The binder covered a mostly helical surface of the flagellar protein FliS from Sphingomonadales, made up of the target's C-terminal helix, a neighbouring helix and the loop leading into it. All structures and binding outcomes here were computed, and none was measured.

Target sequence: MEGASPHRLVSILYEELQNALAGAIRAREGGQDVAANSQMARAKSILAALEAGLDFDRGGTLATTLCGIYRAMQRQLANTPNDVEKLNEVRSGVANLAESWRALVA

Starting binder: SSLFKELFKEIKEGGDPDALFIFLIVYRLFETGGKIDERLRRKIVKVIKEYYGVEDDEEAEEILEELLEEYEDLDPEEKEEVKEFIDYLRSQ

In silico complex, binder last:
């Protein structure tokens, strides 16, 4: 993780978030609630890090877009942690963010 | 009305990750002169179908082309606003 550019760091965090959500979904589907809760905690920590990394001084109202996305995802995970359909919706949104970030760096 | 302006308004107001993805791919198509990889092309078609509620790949491709044309036709001030948003996203 050391030495990664800011943009690459965000891409890595999106990949790790996708992995945590996939792990939580698989664990829920397998009845492994302790494993699912662990992956959910990991997902929540990654979202908090993404939100904390936003630069509102430079971005102003444009940073609000990403903040809104991250906070909506955090609320979804907090409100419906056992709902696999809702977890998949968050996972899909993260996949699209990851593709967006990949497209930005070409 | 302009599909691109509606898309950009949605991004500024609500932050829908699908809308953001479409917006960025339209900008990348403009920036690269149409050079995006095949995986990304398949993905954008799928996301457009879902976001705009169309079922036909050809119809989704037409929407993408329309979005690109509308971006290219923006006046200079509007293009600068888009570029500022892109520059911010790239700095994150």
């Amino acid at each position: 993780m050391e030495g990664a550019s800011p943009h690459r760091l965000v891409s890595i965090l999106y990949e790790e978030l996708q992995n945590a959500l996939a792990g939580a979904i698989r664990a829920r589907e397998g009845g492994q609630d302790v494993a699912a809760n662990s992956q959910m905690a990991r997902a929540k920590s990654i979202l908090a890090a993404l939100e904390a990394g936003l630069d509102f001084d430079r971005g102003g109202t444009l940073a609000t877009t990403l903040c809104g996305i991250y906070r909506a995802m955090q609320r979804q995970l907090a409100n419906t942690p056992n709902d696999v359909e809702k977890l998949n919706e968050v996972r899909s949104g993260v996949a699209n963010l990851a593709e967006s970030w990949r497209a930005l760096v070409a | 009305s302009s599909l691109f302006k509606e898309l950009f308004k949605e991004i500024k107001e609500g932050g829908d990750p699908d809308a953001l993805f479409i917006f960025l791919i339209v900008y990348r198509l403009f920036e690269t002169g149409g050079k995006i990889d095949e995986r990304l092309r398949r993905k954008i078609v799928k996301v457009i179908k879902e976001y705009y509620g169309v079922e036909d790949d050809e119809e989704a491709e037409e929407i993408l082309e329309e979005l690109l044309e509308e971006y290219e036709d923006l006046d200079p001030e509007e293009k600068e606003e888009v570029k500022e948003f892109i520059d911010y996203l790239r700095s994150q």

Binder helix 2 lay along the target's C-terminal helix, from G93 to L104, with helix 3 alongside. Binder helix 1 reached target T65, and helix 5 sat against target R58 to A63 and L104. Each variant was made from, and compared with, the best design so far, called the working design.

## Variant 1: the binder's tail

Q92M left the prediction about level and was not kept. The terminal glutamine had only grazed the target, whereas methionine settled against target L66 and W101. This hydrophobic pairing looked sensible but brought no evident benefit.

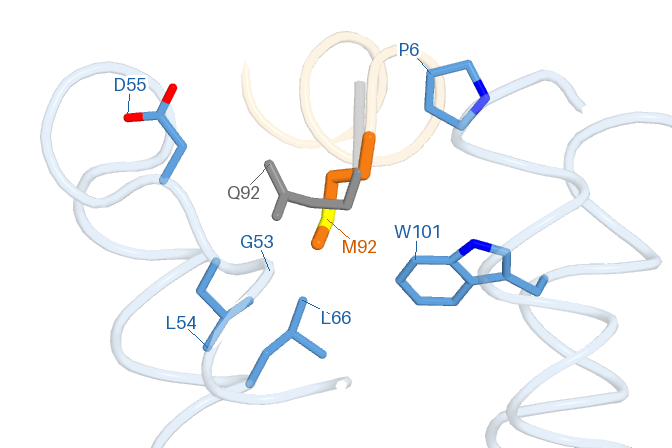
Q92M near target L66 and W101, with the old side chain gray, the new one orange and target residues blue. The close-ups each come from a single predicted structure, whose polar contacts are dashed; the text goes by what most predictions agree on, which may be fewer bonds.

## Variant 2: along helix 2

With I25M/R28K, the modelled interface improved greatly, and this became the working design. Methionine rested on target A103, which isoleucine had hardly reached. Lysine kept arginine's hydrogen bond to the A103 backbone and traded contact with target A106 for L104. Elsewhere, binder L40 met target E99, while binder L24 left target S100.

The flexible, unbranched side chains may have fitted the end of the target helix more closely, though neither mutation was tested alone.

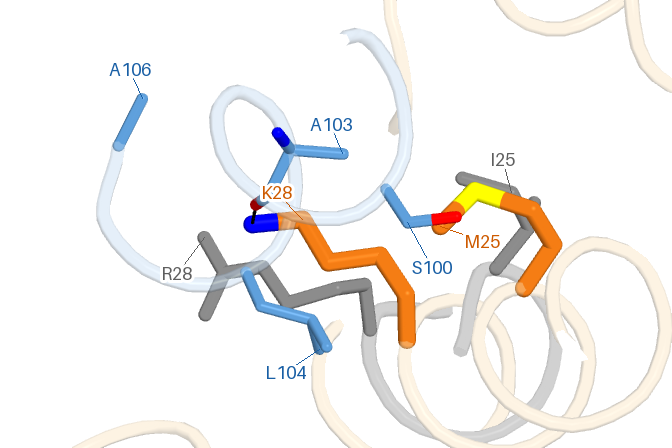
I25M/R28K beside target S100, A103, L104 and A106.

## Variant 3: the loop before helix 2

D16E made no real difference to the prediction and was set aside. Glutamate kept the negative charge and added length, yet only brushed target I69, just as aspartate had.

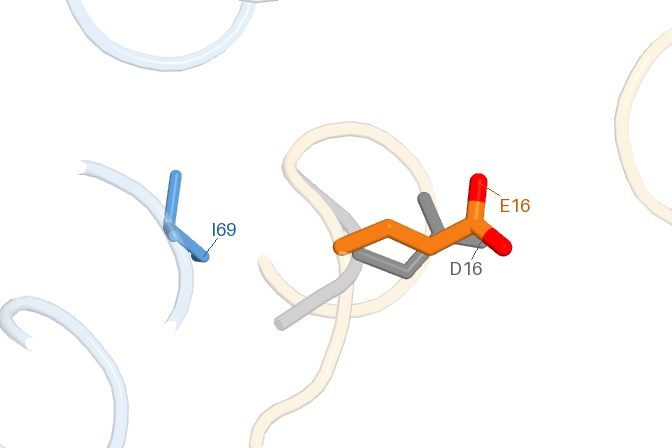
D16E near target I69.

## Variant 4: two lysines

K12S/K43L came out behind in the prediction and was dropped. The short serine gave up K12's packing against target T61. In helix 3, leucine could not make K43's hydrogen bond to target N96 and lay against the charged E99 instead. Either loss could have been responsible.

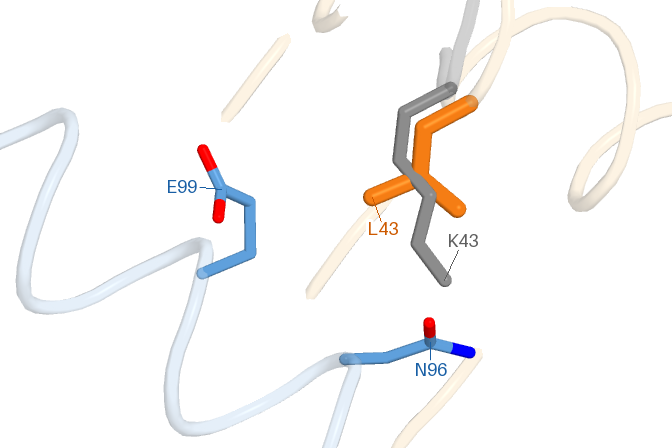
K43L beside target N96 and E99.

## Variant 5: the start of helix 2

The modelled interface deteriorated with P17V, so proline stayed. Valine touched the same target residues, I69, G93 and L97, and some contacts appeared elsewhere, leaving the result unexplained by contacts. Proline often suits the first turn of a helix, and its rigid ring may have held this one in position.

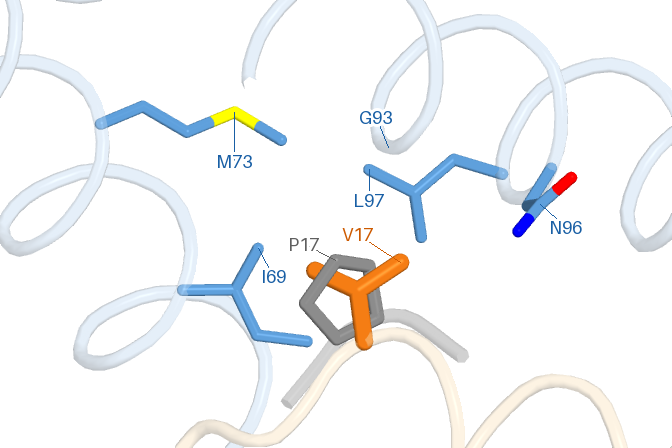
P17V facing target I69, G93 and L97.

## Variant 6: a leucine in helix 5

L89V came out ahead in the prediction and joined the working design. Leucine had touched target L62, W101 and L104; valine kept W101 and L104 but no longer reached L62. The smaller hydrophobic side chain perhaps let helix 5 sit more comfortably.

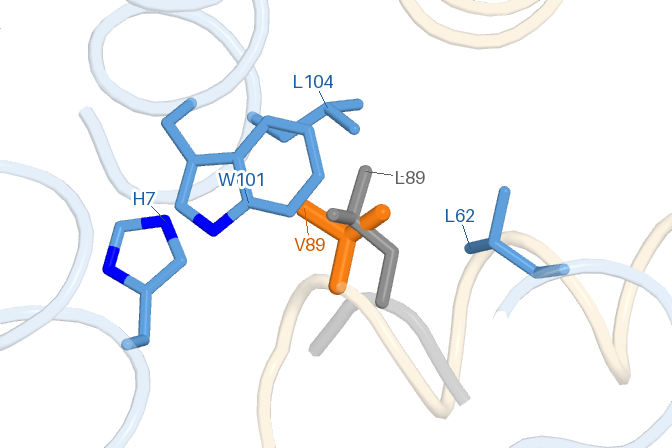
L89V among target L62, W101 and L104.

## Variant 7: a loop glycine

After G15F, the modelled interface held steady, and the mutation was not retained. Glycine had skimmed target T65 and I69, while the phenylalanine ring lay across both and G68. Covering more of this patch apparently added little.

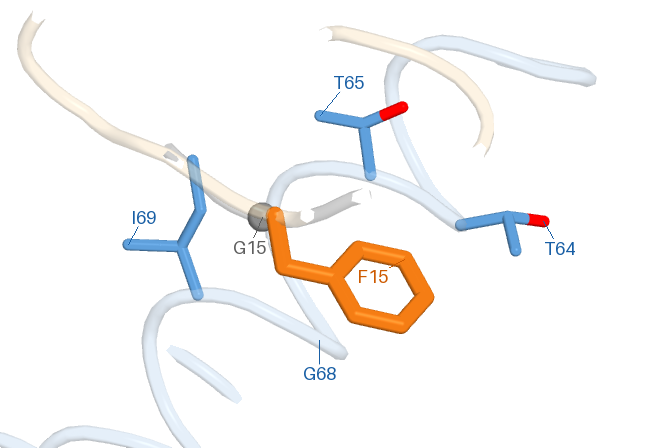
G15F over target T65, G68 and I69.

## Variant 8: the end of helix 5

R90Q fell behind in the prediction and was discarded. Arginine had hydrogen-bonded to the backbone of target L104, which the shorter, neutral glutamine scarcely reached. Free carbonyls at a helix's C-terminal end welcome a positively charged donor, which may explain the preference.

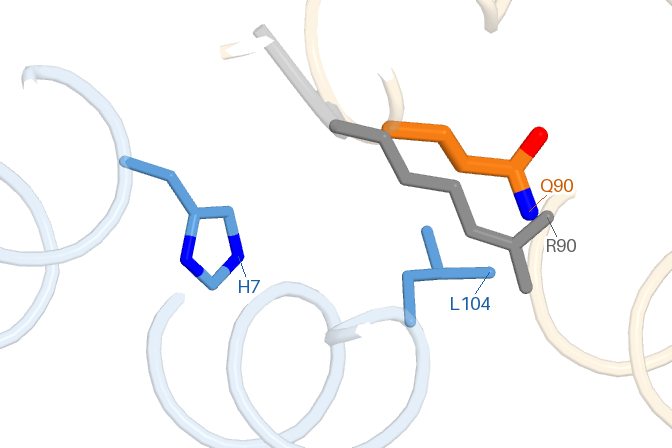
R90Q near target H7 and L104.

## Variant 9: just past helix 5

S91G improved the modelled interface and was carried forward. Serine had lightly touched target P6 and H7, and glycine was similarly peripheral, near P6 and R58. However, the backbone of binder Q92 gained a hydrogen bond to target R58. Glycine's flexibility plausibly let the tail turn into that position.

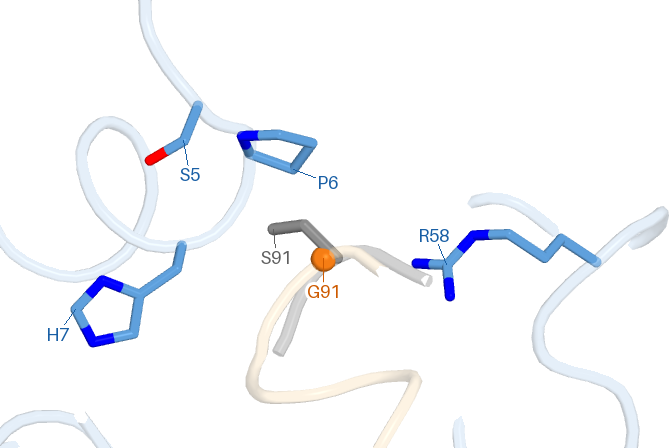
S91G near target P6, H7 and R58.

## Variant 10: helix 5 and the tail

E84R/G91S came out behind in the prediction and went no further. Neither residue at position 84 had a consistent target contact. The restored serine hydrogen-bonded to target R58, but binder Q92 exchanged its own bond to R58 for a backbone pairing with target H7, and binder Y88 lost target L66. Since this undid S91G, serine was the likelier cause.

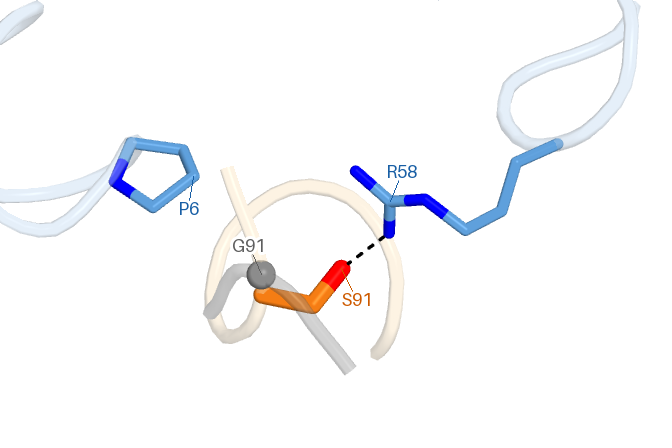
G91S beside target P6 and R58.

## Variant 11: two glycines

Under G15N/G91S, the modelled interface deteriorated, and both glycines stayed. Asparagine lay against target G68, I69 and A72, more contact than glycine had made. Serine only skirted the target, and the bond from binder Q92 to target R58 vanished again. That pattern pointed to position 91, although G15N was not tested separately.

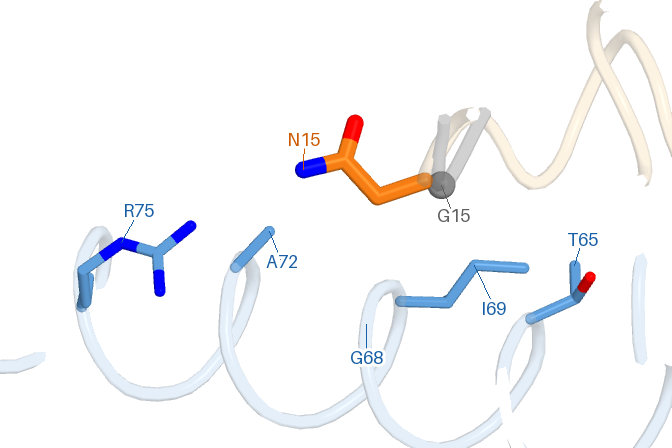
G15N beside target G68, I69 and A72.

## Variant 12: helices 2 and 5

P17I/I86Q finished far behind in the prediction and was rejected. Isoleucine kept proline's partners, target I69, G93 and L97, as valine had, but binder F21 lost target N96. The polar glutamine at 86 largely gave up isoleucine's hydrophobic contact with target L104. Both mutations may have contributed.

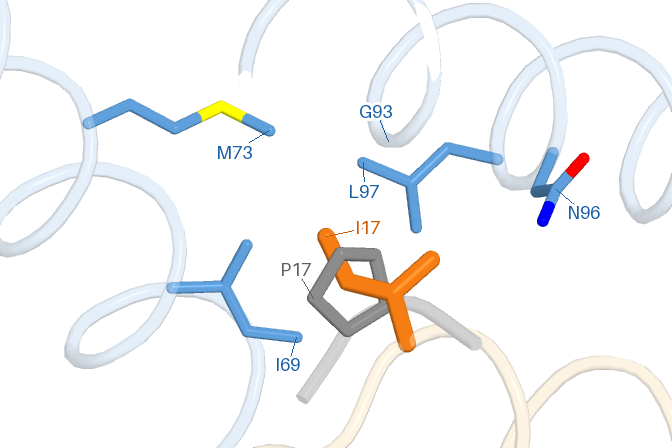
P17I facing target I69, G93 and L97.

## Variant 13: helices 2 and 3

The modelled interface deteriorated sharply with L24G/R39D, which was not kept. Glycine removed the side chain that had rested against target L104, and it also tends to destabilise helices. R39 had formed a salt bridge with target E99, despite lying near the positive R102; aspartate, sharing E99's charge, made no lasting contact. The two effects could not be separated.

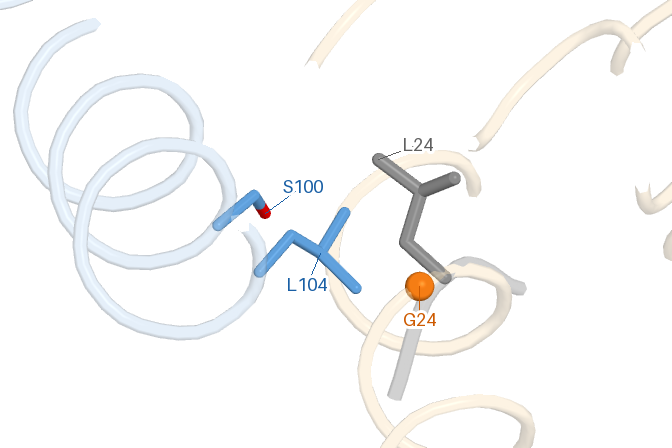
L24G near target S100 and L104.

## Variant 14: opposite target N96

F21I/V47I came out far behind in the prediction and was dropped. Phenylalanine had spanned target N96, E99 and S100, whereas isoleucine touched N96, L97 and S100. I47 pressed against N96, which valine had only grazed. Binder K43 gained a salt bridge to target E99, but binder D18 lost its hydrogen bond to N96, and binder P17 lost target G93 and L97. Removing the ring, crowding N96, or both may have unseated helix 2.

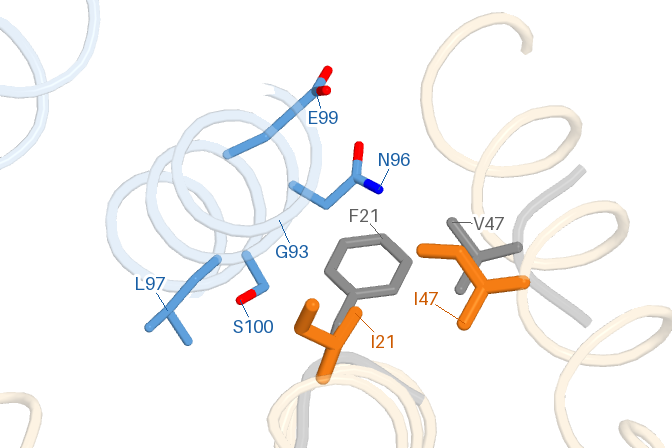
F21I/V47I beside target N96, L97, E99 and S100.

## Variant 15: a tyrosine in helix 5

Y88Q ran about even in the prediction, so tyrosine remained. Its ring had covered a broad patch between target D55 and L66, with a hydrogen bond to the D55 backbone. Glutamine touched just G59 and L62, bonding to the L62 backbone. New contacts from binder V89 and R90 may have compensated.

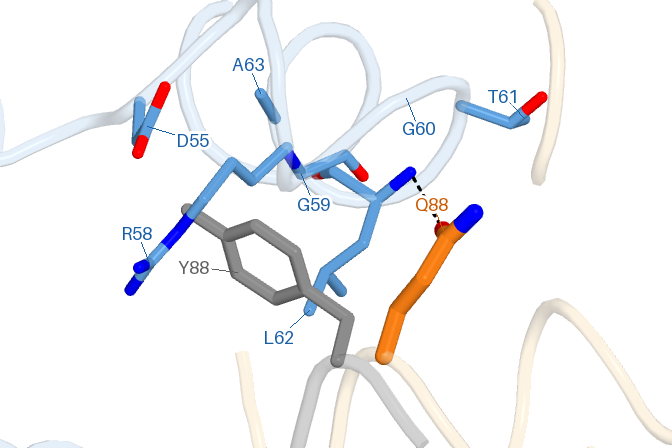
Y88Q near target D55, R58, G59 and L62.

## Variant 16: position 84

E84R alone left the modelled interface essentially unchanged and was not adopted. Neither side chain engaged the target consistently. This supported G91S as the cause of the decline in variant 10.

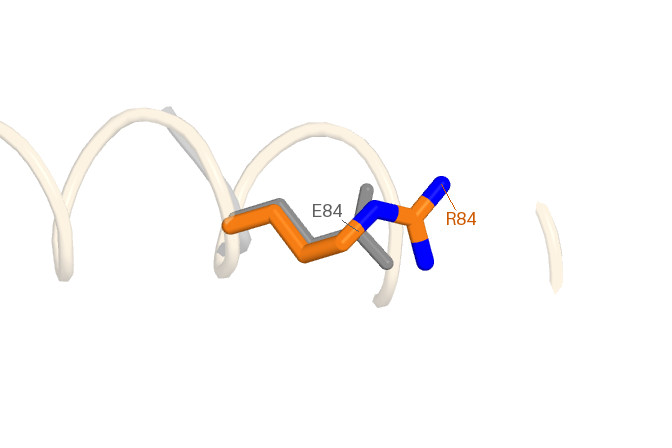
E84R, with no target residue close enough to be drawn.

## Variant 17: a charge in helix 1

The prediction stayed level with K12E, and lysine was retained. Glutamate leaned against target T61 as lysine had, suggesting that the charge mattered little to this contact.

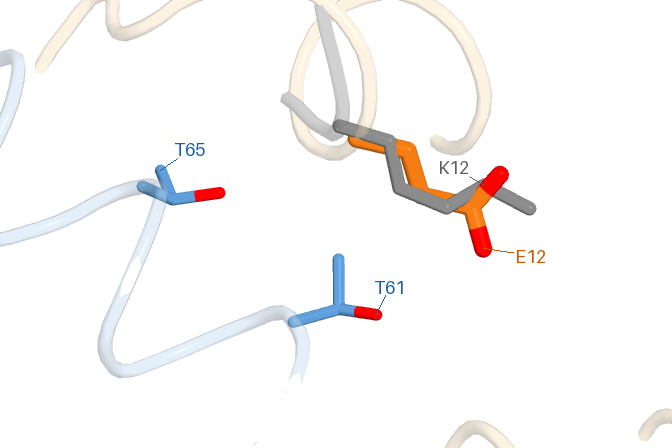
K12E beside target T61 and T65.

## What this target wants

The best design overall carried I25M/R28K/L89V/S91G and came out far ahead of the start, with a confidently predicted interface.

Final binder: SSLFKELFKEIKEGGDPDALFIFLMVYKLFETGGKIDERLRRKIVKVIKEYYGVEDDEEAEEILEELLEEYEDLDPEEKEEVKEFIDYVRGQ

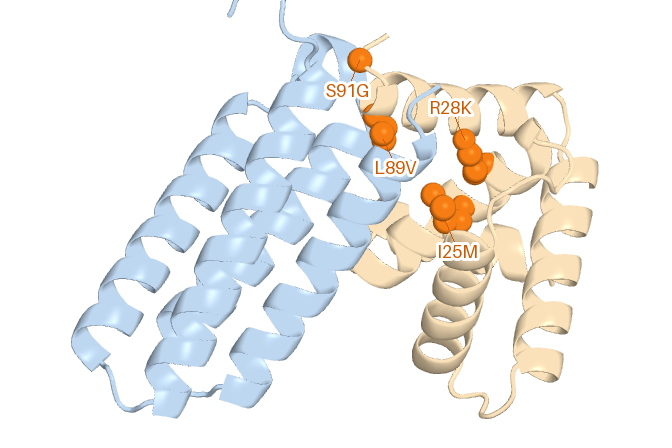
The final complex, with the target pale blue, the binder pale orange and side chains that differ from the start as orange spheres.

The predictions favored close packing along the target's C-terminal helix. On the binder, that meant proline at 17 against target I69, G93 and L97, the F21 ring across target N96 to S100, and M25 on target A103. Hydrophobic L24, I86 and the compact V89 gathered around target L104.

Polar binder residues framed this packing: D18 and K43 bonded to target N96, R39 paired with target E99, and K28 and R90 bonded to the backbone at the target helix's end. In the tail, the predictions favored glycine at 91, where serine repeatedly fared worse. Binder positions 12, 15, 16, 84, 88 and 92 each tolerated a substitution without benefit, so extra contact alone was not enough.

The predictions argued most directly against valine at 17 and glutamine at 90. They also disfavored shrinking F21 or L24, making I86 polar, and replacing R39 or K43, although those mutations, like the gains at 25 and 28, were only seen in pairs.